The binder covers a patch of the target where a helix lies beside short strands and the loops adjoining them. The patch offers nonpolar side chains and a tyrosine, a lysine on one strand, and glutamates toward the end of the helix. The target is the NADH:ubiquinone oxidoreductase 24 kD subunit-like protein from Pseudothermotoga, possibly a single domain of it, and the binder is an antibody Fv. All structures and outcomes here are computed, and none is measured.

Target sequence: MVIKVCMGSSCHMKGAYKIVEKLKKFPNIKLYGALCMGNCSNGVNVEINGKLYSNITEENIEELIMKIMETEKSENNG

Starting antibody: VH: QVQLQQSGTELKKPGASVKISCKATGYNVTVSWMEWIKQRPGHGLEWIGEIHVLLGQTNYNENFKGKATFTANTSSNTVYMQLSSLTSEDSAVYYCAREVTFIRIWYWGQGTLVTVSA VL: DIVMTQSQKFMSTSVGDRVSVTCKASQNVGDKLAWYQEKPGQSPKTLIYSASSRASGVPDRFTGSASGTDFTLTITNVQSEDLAEYFCQQSKNHPYTFGGGTKLEIK

Predicted starting complex, target first:
């Protein structure tokens, strides 16, 4: 899984580094920083496998990744 | 098995609205994007938009803003699309599709035929 | 909007043949290209994702390839069950867009 986290000044103020620290704890994630992804008004922008996710917070990113890992692991041809 | 079961055929008059359901089994609808697609004979396939239930995020194709609205009921594991102010141009087969996060493959529902006639 | 063009609306072939369905993107979509198969009376099914990766359960006679913005679905050893309409779709940018489709008929 390739994840890019917006590290621009607006996303930095919204806790982008905390999101990065949460993501480092997961296995099999290729984690990158990016400077600008557009609209940062409602939380941190995160790109997962080329798709933009808005409204990312420290709390919801952990739940999202855990649920994806649990649900889609079997769909990855087990 | 991952399956998407859509509600049945709808016959509507112009000016009415319709709400199409997409019930998921085999996974929780909160985990991934649900896509919505319109198919008209002679017009091909059009992406209407998408919803991520956990994140509360929606993205609409500009051509469907004001026409389509997405909602969900997590206790029934169901996503909905409402189409408002129906016209004959809204007569089509409508699909829901789940996008898998890891590999971005789509799993399609069976489709819902909507017919709008005077 | 990214326009996806499938210039051939209809193709006719015979069992055992090789056919190529083409799709051109109006701008760079990277590898964010899928191929779908829609058989009569059935909903679309993913054949190819990420331009060239085969979905689970798809026979290896289906191959996706790319050159710049030109994408090709190649079917070798065509079987009677390959009677379907084939669509390309880009997922690089919103709105996601589809090709107009190519109907494959088997003689």
């Amino acid at each position: 899984m390739v994840i890019k986290v917006c590290m621009g000044s607006s996303c930095h103020m919204k806790g982008a580094y905390k999101i990065v620290e949460k993501l480092k704890k997961f296995p099999n994630i290729k984690l990158y920083g990016a400077l600008c992804m557009g609209n940062c008004s409602n939380g941190v922008n995160v790109e997962i496998n080329g798709k933009l996710y808005s409204n990312i917070t420290e709390e919801n990113i952990e739940e999202l990744i855990m649920k994806i890992m649990e649900t889609e692991k079997s769909e990855n041809n087990g | 098995q991952v399956q998407l079961q859509q509600s049945g055929t709808e016959l509507k008059k112009p000016g009415a609205s319709v709400k199409i359901s997409c019930k998921a089994t085999g996974y929780n609808v909160t985990v991934s994007w649900m896509e919505w697609i319109k198919q008209r004979p002679g017009h091909g396939l059009e992406w209407i938009g998408e919803i991520h239930v956990l994140l509360g995020q929606t993205n609409y194709n500009e051509n469907f803003k004001g026409k389509a609205t997405f909602t969900a009921n997590t206790s029934s594991n169901t996503v909905y699309m409402q189409l408002s102010s129906l016209t004959s141009e809204d007569s089509a087969v409508y699909y829901c599709a789940r996008e898998v996060t890891f590999i971005r493959i789509w799993y399609w529902g069976q489709g819902t035929l909507v017919t709008v006639s005077a | 909007d990214i326009v996806m063009t499938q210039s051939q609306k209809f193709m006719s072939t015979s069992v055992g043949d090789r056919v190529s369905v083409t799709c051109k993107a109006s701008q760079n979509v990277g590898d964010k290209l899928a191929w779908y198969q829609e058989k009569p009376g059935q909903s679309p099914k993913t054949l190819i994702y990420s331009a060239s990766s085969r979905a689970s359960g798809v026979p290896d006679r289906f191959t996706g390839s790319a050159s710049g913005t030109d994408f090709t679905l190649t079917i070798t050893n065509v079987q009677s069950e390959d009677l379907a309409e084939y669509f390309c779709q880009q997922s690089k940018n919103h709105p996601y867009t589809f090709g107009g489709g190519t109907k494959l008929e088997i003689k």

Numbering runs sequentially along each chain and follows no antibody scheme. At the start, heavy-chain CDR-H1 and CDR-H3 meet the target helix from K67 to E75, while CDR-H2 covers target Y53 through L64. Target K51 forms salt bridges with heavy-chain E35, E50 and E99 and a hydrogen bond with light-chain Y96. Each round tests a mutation on the incumbent, the best design so far.

Does the heavy-chain L54F variant retain less affinity for the target than the starting design?

Prediction: No, it holds more. In CDR-H2, the leucine rests against target E63 and L64. Phenylalanine keeps that footing and also reaches N60 and K67 on the same helix. The broader ring probably covers more of the helix face, including the nonpolar stems of its charged side chains. L54F is carried forward in the new incumbent.

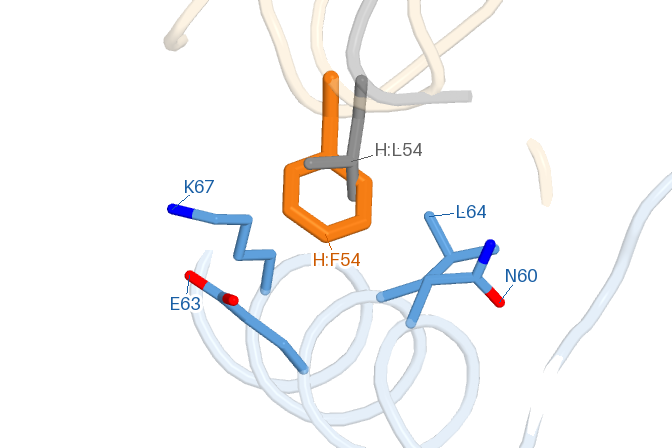
Heavy-chain L54F beside target N60, E63, L64 and K67, with the old side chain gray, the new one orange and target residues blue. Each close-up shows one of several predicted models, with close polar atoms joined by dashes; only those that persist from model to model count as bonds in the text.

How is the thermodynamic favourability of binding affected by heavy-chain R104T?

Prediction: It goes down sharply. The CDR-H3 arginine lies along target N49 and K51, despite sharing the lysine's positive charge. With threonine, the antibody has no reliable modelled placement, so its new contacts are unknown. The long side chain may contribute more than the nearby like charge costs.

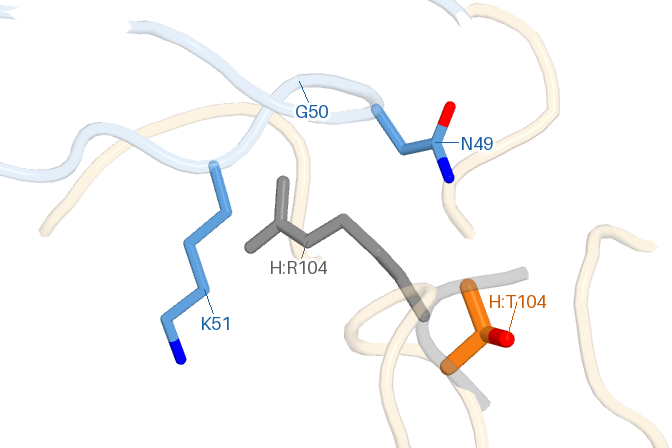
Heavy-chain R104T with target N49, G50 and K51.

If the binder carried heavy-chain R104L, would its binding to the target get stronger?

Prediction: No, it would weaken greatly. Leucine only grazes target N49 and K51, where arginine makes close contact. Both neutral replacements remove the like charge and both fare badly, which suggests that arginine's reach or its polar tip matters here. R104 stays.

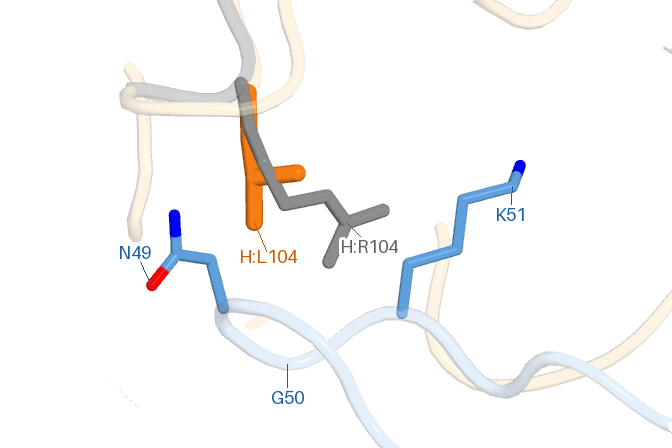
Heavy-chain R104L with target N49, G50 and K51.

Say whether heavy-chain F102Y raises binding.

Prediction: It doesn't; binding is about flat. Either ring at this CDR-H3 position nestles against target M1, I68, M69 and E72, with backbone hydrogen bonds to N49 and E72. Tyrosine gives up contact with target N76, and its hydroxyl gains no hydrogen bond to the target. The shared ring and backbone seem to do the work, and the incumbent keeps F102.

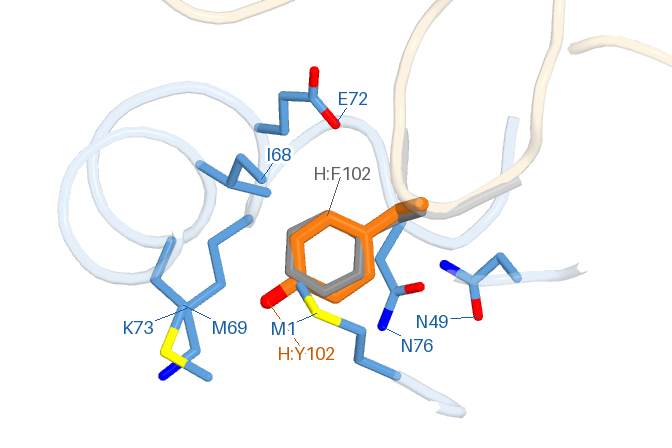
Heavy-chain F102Y among target M1, N49, I68, M69, E72 and N76.

Does the heavy-chain L55R variant retain less affinity than the incumbent?

Prediction: Yes, it retains far less. This CDR-H2 leucine sits against target Y53, I56, N60 and L64, a largely nonpolar group. The arginine variant finds no dependable binding position. A likely reason is that a long, charged side chain is costly to shield from water in such surroundings.

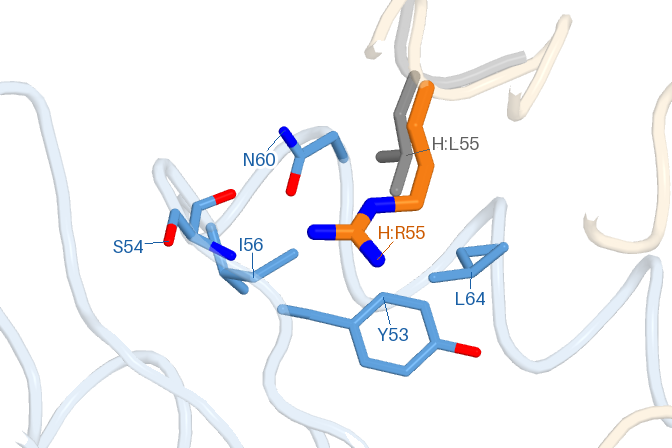
Heavy-chain L55R, laid onto the earlier pose, with target Y53, I56, N60 and L64.

What does heavy-chain T101S do to the thermodynamic favourability of binding?

Prediction: It falls steeply. The CDR-H3 threonine touches target I68, hydrogen-bonds to E72, and makes backbone hydrogen bonds to N49 and E72. Serine keeps only the I68 contact, and heavy-chain R98 and V100 also lose hold of target E72, although some contacts form in other loops. Serine still has a hydroxyl, so threonine's methyl group may be what holds this stretch in position.

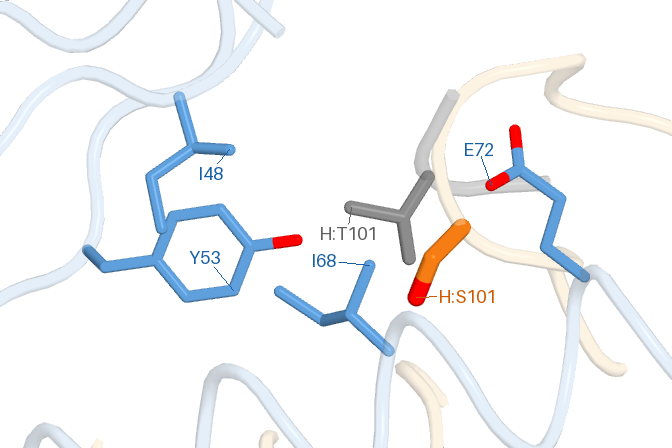
Heavy-chain T101S with target I48, Y53, I68 and E72.

With heavy-chain R98H, would binding to the target get stronger?

Prediction: No, it would weaken instead. From the base of CDR-H3, arginine forms salt bridges with target E72 and E75. Histidine, shorter and mostly uncharged at neutral pH, manages only a hydrogen bond to E75, and heavy-chain T101 loses its backbone bond to target N49. The acidic end of the helix appears to prefer a full positive charge.

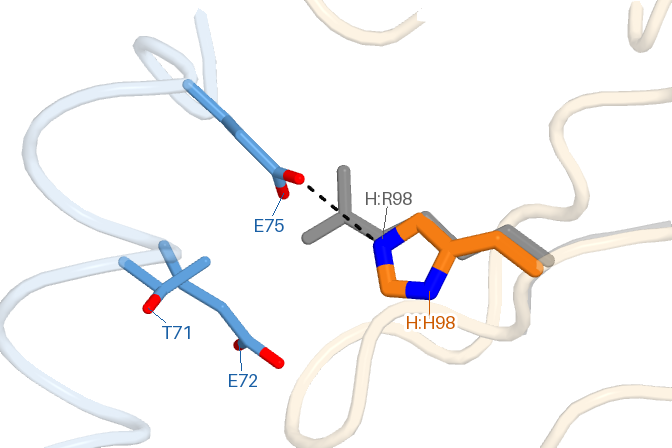
Heavy-chain R98H near target T71, E72 and E75.

Say whether heavy-chain T101N raises binding.

Prediction: It doesn't; it lowers it greatly. Threonine combines contact with target I68 and hydrogen bonding to N49 and E72, whereas the asparagine variant cannot be placed with confidence. Asparagine can form hydrogen bonds too, but lacks threonine's compact branched shape. As with serine, polarity alone seems insufficient.

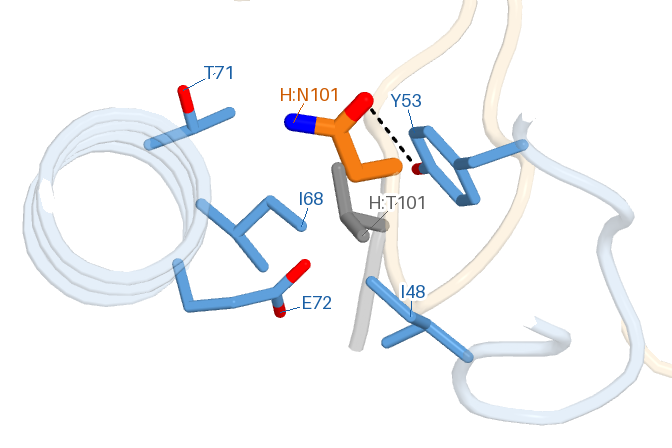
Heavy-chain T101N with target I48, Y53, I68, T71 and E72.

Does the heavy-chain R98Y variant hold less affinity than the incumbent?

Prediction: Yes, much less. The salt bridges to target E72 and E75 give way to a glancing touch on T71. Heavy-chain T101 also loses its backbone bonds to target N49 and E72. A bulky neutral ring cannot replace the charge and may disturb the rest of CDR-H3, so the incumbent keeps R98.

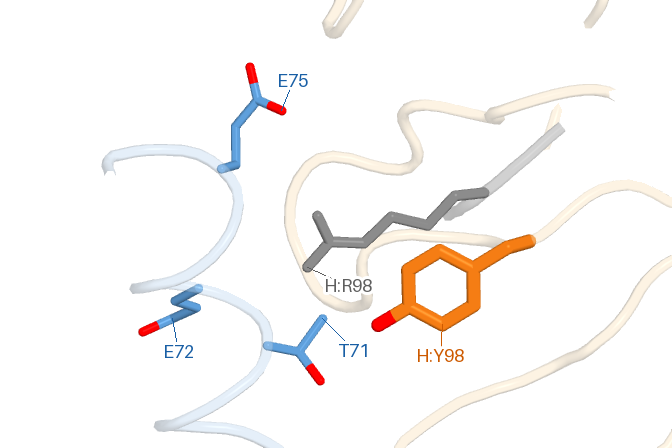
Heavy-chain R98Y near target T71, E72 and E75.

How is the thermodynamic favourability of binding affected by heavy-chain Q57W?

Prediction: It drops a long way. The CDR-H2 glutamine hydrogen-bonds to the backbone of target S54, in a loop. With tryptophan, no trustworthy arrangement of the complex emerges. An exposed backbone plausibly suits a slim, flexible amide better than a large rigid ring.

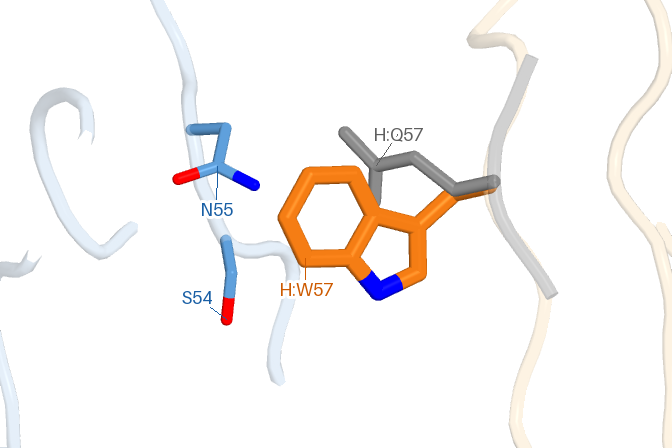
Heavy-chain Q57W, laid onto the earlier pose, with target S54 and N55.

If the binder carried heavy-chain V100F, would it bind more strongly?

Prediction: No, it would bind far more weakly. This CDR-H3 valine fits against target E72 and E75. Phenylalanine touches only E75, and the salt bridge from heavy-chain R98 to target E72 disappears. The ring may be too large to let the loop sit close to the helix.

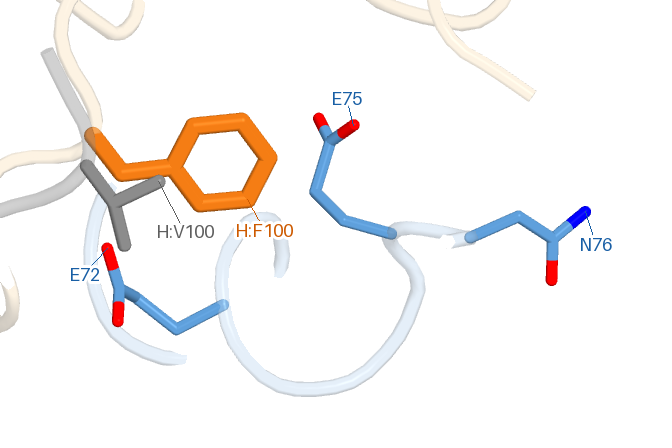
Heavy-chain V100F with target E72, E75 and N76.

Say whether heavy-chain H52F raises binding.

Prediction: It does. In CDR-H2, histidine hardly reaches target Y53 and L64, while phenylalanine settles against both. A larger, nonpolar ring probably fills this hydrophobic spot better.

The surrounding contacts shift too. Heavy-chain N28 gains a backbone hydrogen bond to target T71, heavy-chain V31 reaches target L64, and heavy-chain Q57 bonds to the backbone of target L52. Heavy-chain F54, R98 and T101 lose their links to target K67, E72 and N49, respectively, so those appear dispensable in this setting. H52F joins L54F in the incumbent.

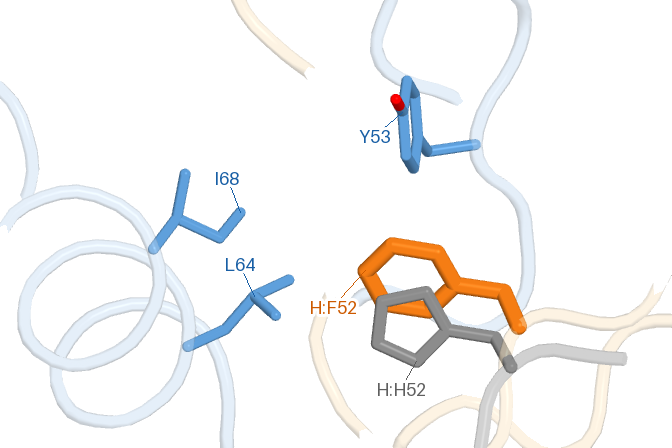
Heavy-chain H52F with target Y53, L64 and I68.

Does the heavy-chain Y27F variant retain less affinity than the incumbent?

Prediction: No, it retains about the same. In the incumbent, this CDR-H1 tyrosine only brushes target T71, and phenylalanine does likewise. The hydroxyl seems to add little at the rim of the interface. Y27 is kept.

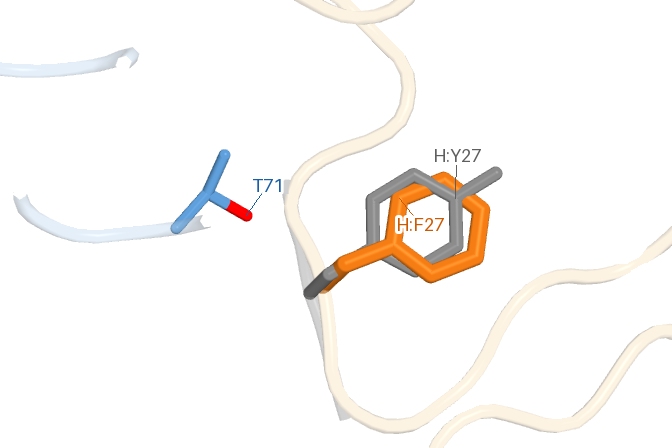
Heavy-chain Y27F near target T71.

What happens to the thermodynamic favourability of binding with heavy-chain Q57K?

Prediction: It goes down sharply. Glutamine now hydrogen-bonds to the backbone of target L52 and S54 and lies against Y53 and S54. The lysine variant has no reliable docked position. Like tryptophan, lysine has a side chain that can donate hydrogen bonds but not accept them, so the amide's ability to do both may matter.

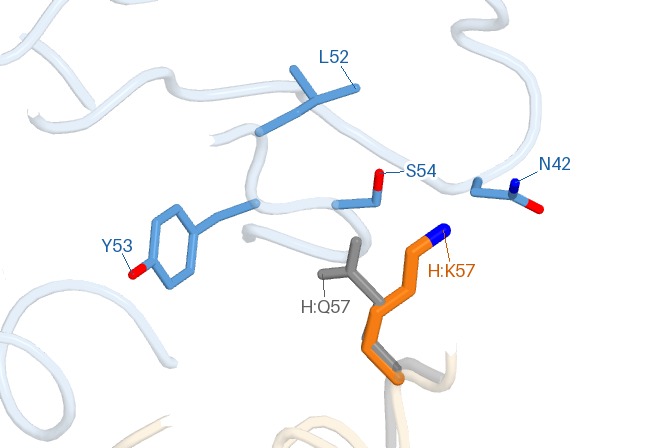
Heavy-chain Q57K, laid onto the earlier pose, with target N42, L52, Y53 and S54.

Would binding get stronger if the binder carried heavy-chain V31Q?

Prediction: No, it would weaken. The CDR-H1 valine tucks against target L64, K67, I68 and T71 along the helix. Glutamine merely skims K67, E70 and T71, and the backbone bond from heavy-chain N28 to target T71 is lost. CDR-H3 picks up some contacts, but these apparently do not make up for losing a compact nonpolar fit.

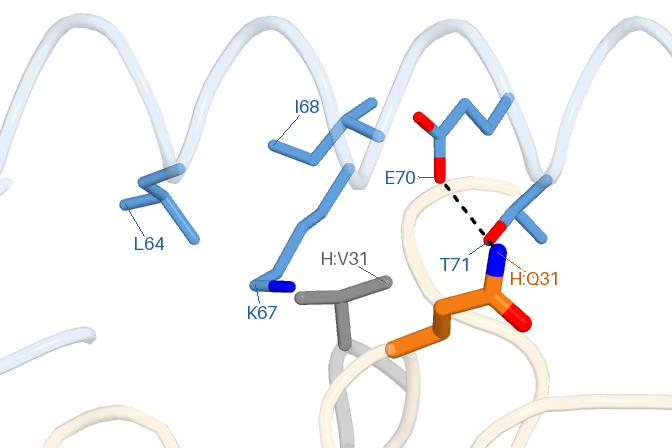
Heavy-chain V31Q with target L64, K67, I68, E70 and T71.

Say whether heavy-chain T101Y raises binding.

Prediction: It doesn't; it lowers it by a wide margin. Threonine now contacts target I48 and I68 and bonds to E72 through both backbone and side chain. Tyrosine lies against I68 and T71 without those bonds, and heavy-chain V31 loses contact with target L64 and I68. Smaller, more polar and bulkier replacements all fare badly, suggesting a site closely matched to threonine.

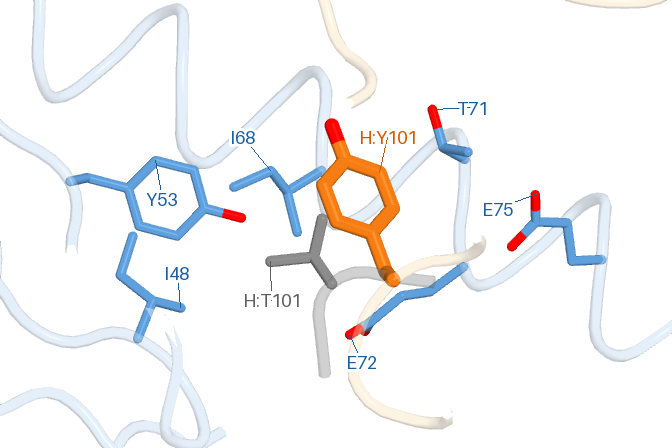
Heavy-chain T101Y with target I48, Y53, I68, T71 and E72.

Does the heavy-chain E35G variant retain less affinity than the incumbent?

Prediction: No, it holds roughly the same. The CDR-H1 glutamate forms a salt bridge with target K51, while glycine makes no lasting contact with the target. The lysine's other partners, heavy-chain E50 and E99 and light-chain Y96, may be enough to satisfy it. The mutation is not carried forward.

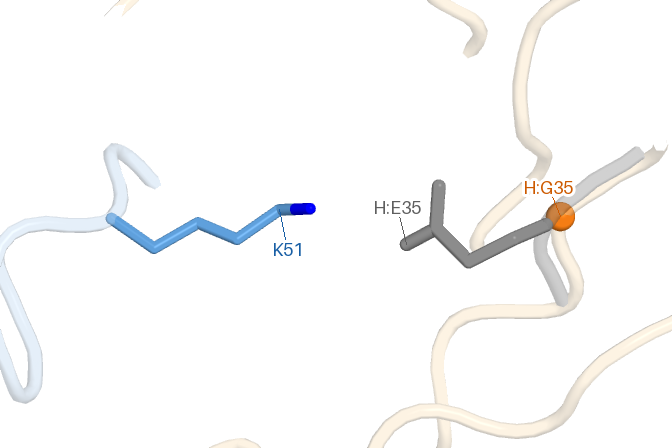
Heavy-chain E35G with target K51.

The best design overall carries heavy-chain H52F and L54F. It is predicted to bind far better than the starting antibody, and its interface is modelled with confidence.

Final antibody: VH: QVQLQQSGTELKKPGASVKISCKATGYNVTVSWMEWIKQRPGHGLEWIGEIFVFLGQTNYNENFKGKATFTANTSSNTVYMQLSSLTSEDSAVYYCAREVTFIRIWYWGQGTLVTVSA VL: DIVMTQSQKFMSTSVGDRVSVTCKASQNVGDKLAWYQEKPGQSPKTLIYSASSRASGVPDRFTGSASGTDFTLTITNVQSEDLAEYFCQQSKNHPYTFGGGTKLEIK

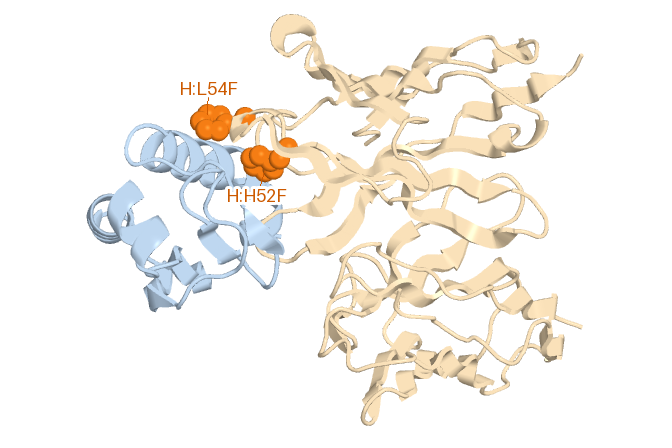
The whole final complex, with the target pale blue, the binder pale orange and the side chains that differ from the start as orange spheres.

The predictions favor nonpolar cover over target Y53, L64 and the neighbouring helix face. That means phenylalanine at heavy-chain 52 and 54, leucine at 55 and a compact valine at 31. Around target I68 and E72, they favor a close-fitting heavy-chain CDR-H3, with a small valine at 100, threonine at 101 and an aromatic ring, phenylalanine or tyrosine, at 102.

At the polar sites, they favor heavy-chain R98 facing target E75, heavy-chain Q57 along the backbone of target L52 and S54, and heavy-chain R104 beside target N49 and K51. Target K51 keeps acidic partners in the best design, though heavy-chain E35 appears expendable, as does the hydroxyl of heavy-chain Y27.

The heavy-chain changes the predictions count against are a positive charge at 55 or 57, a large ring at 57, 98, 100 or 101, a long polar side chain at 31, and shorter neutral replacements for threonine 101 or arginines 98 and 104. Added bulk is favored where it extends nonpolar contact, and disfavored where it displaces a salt bridge or hydrogen bond.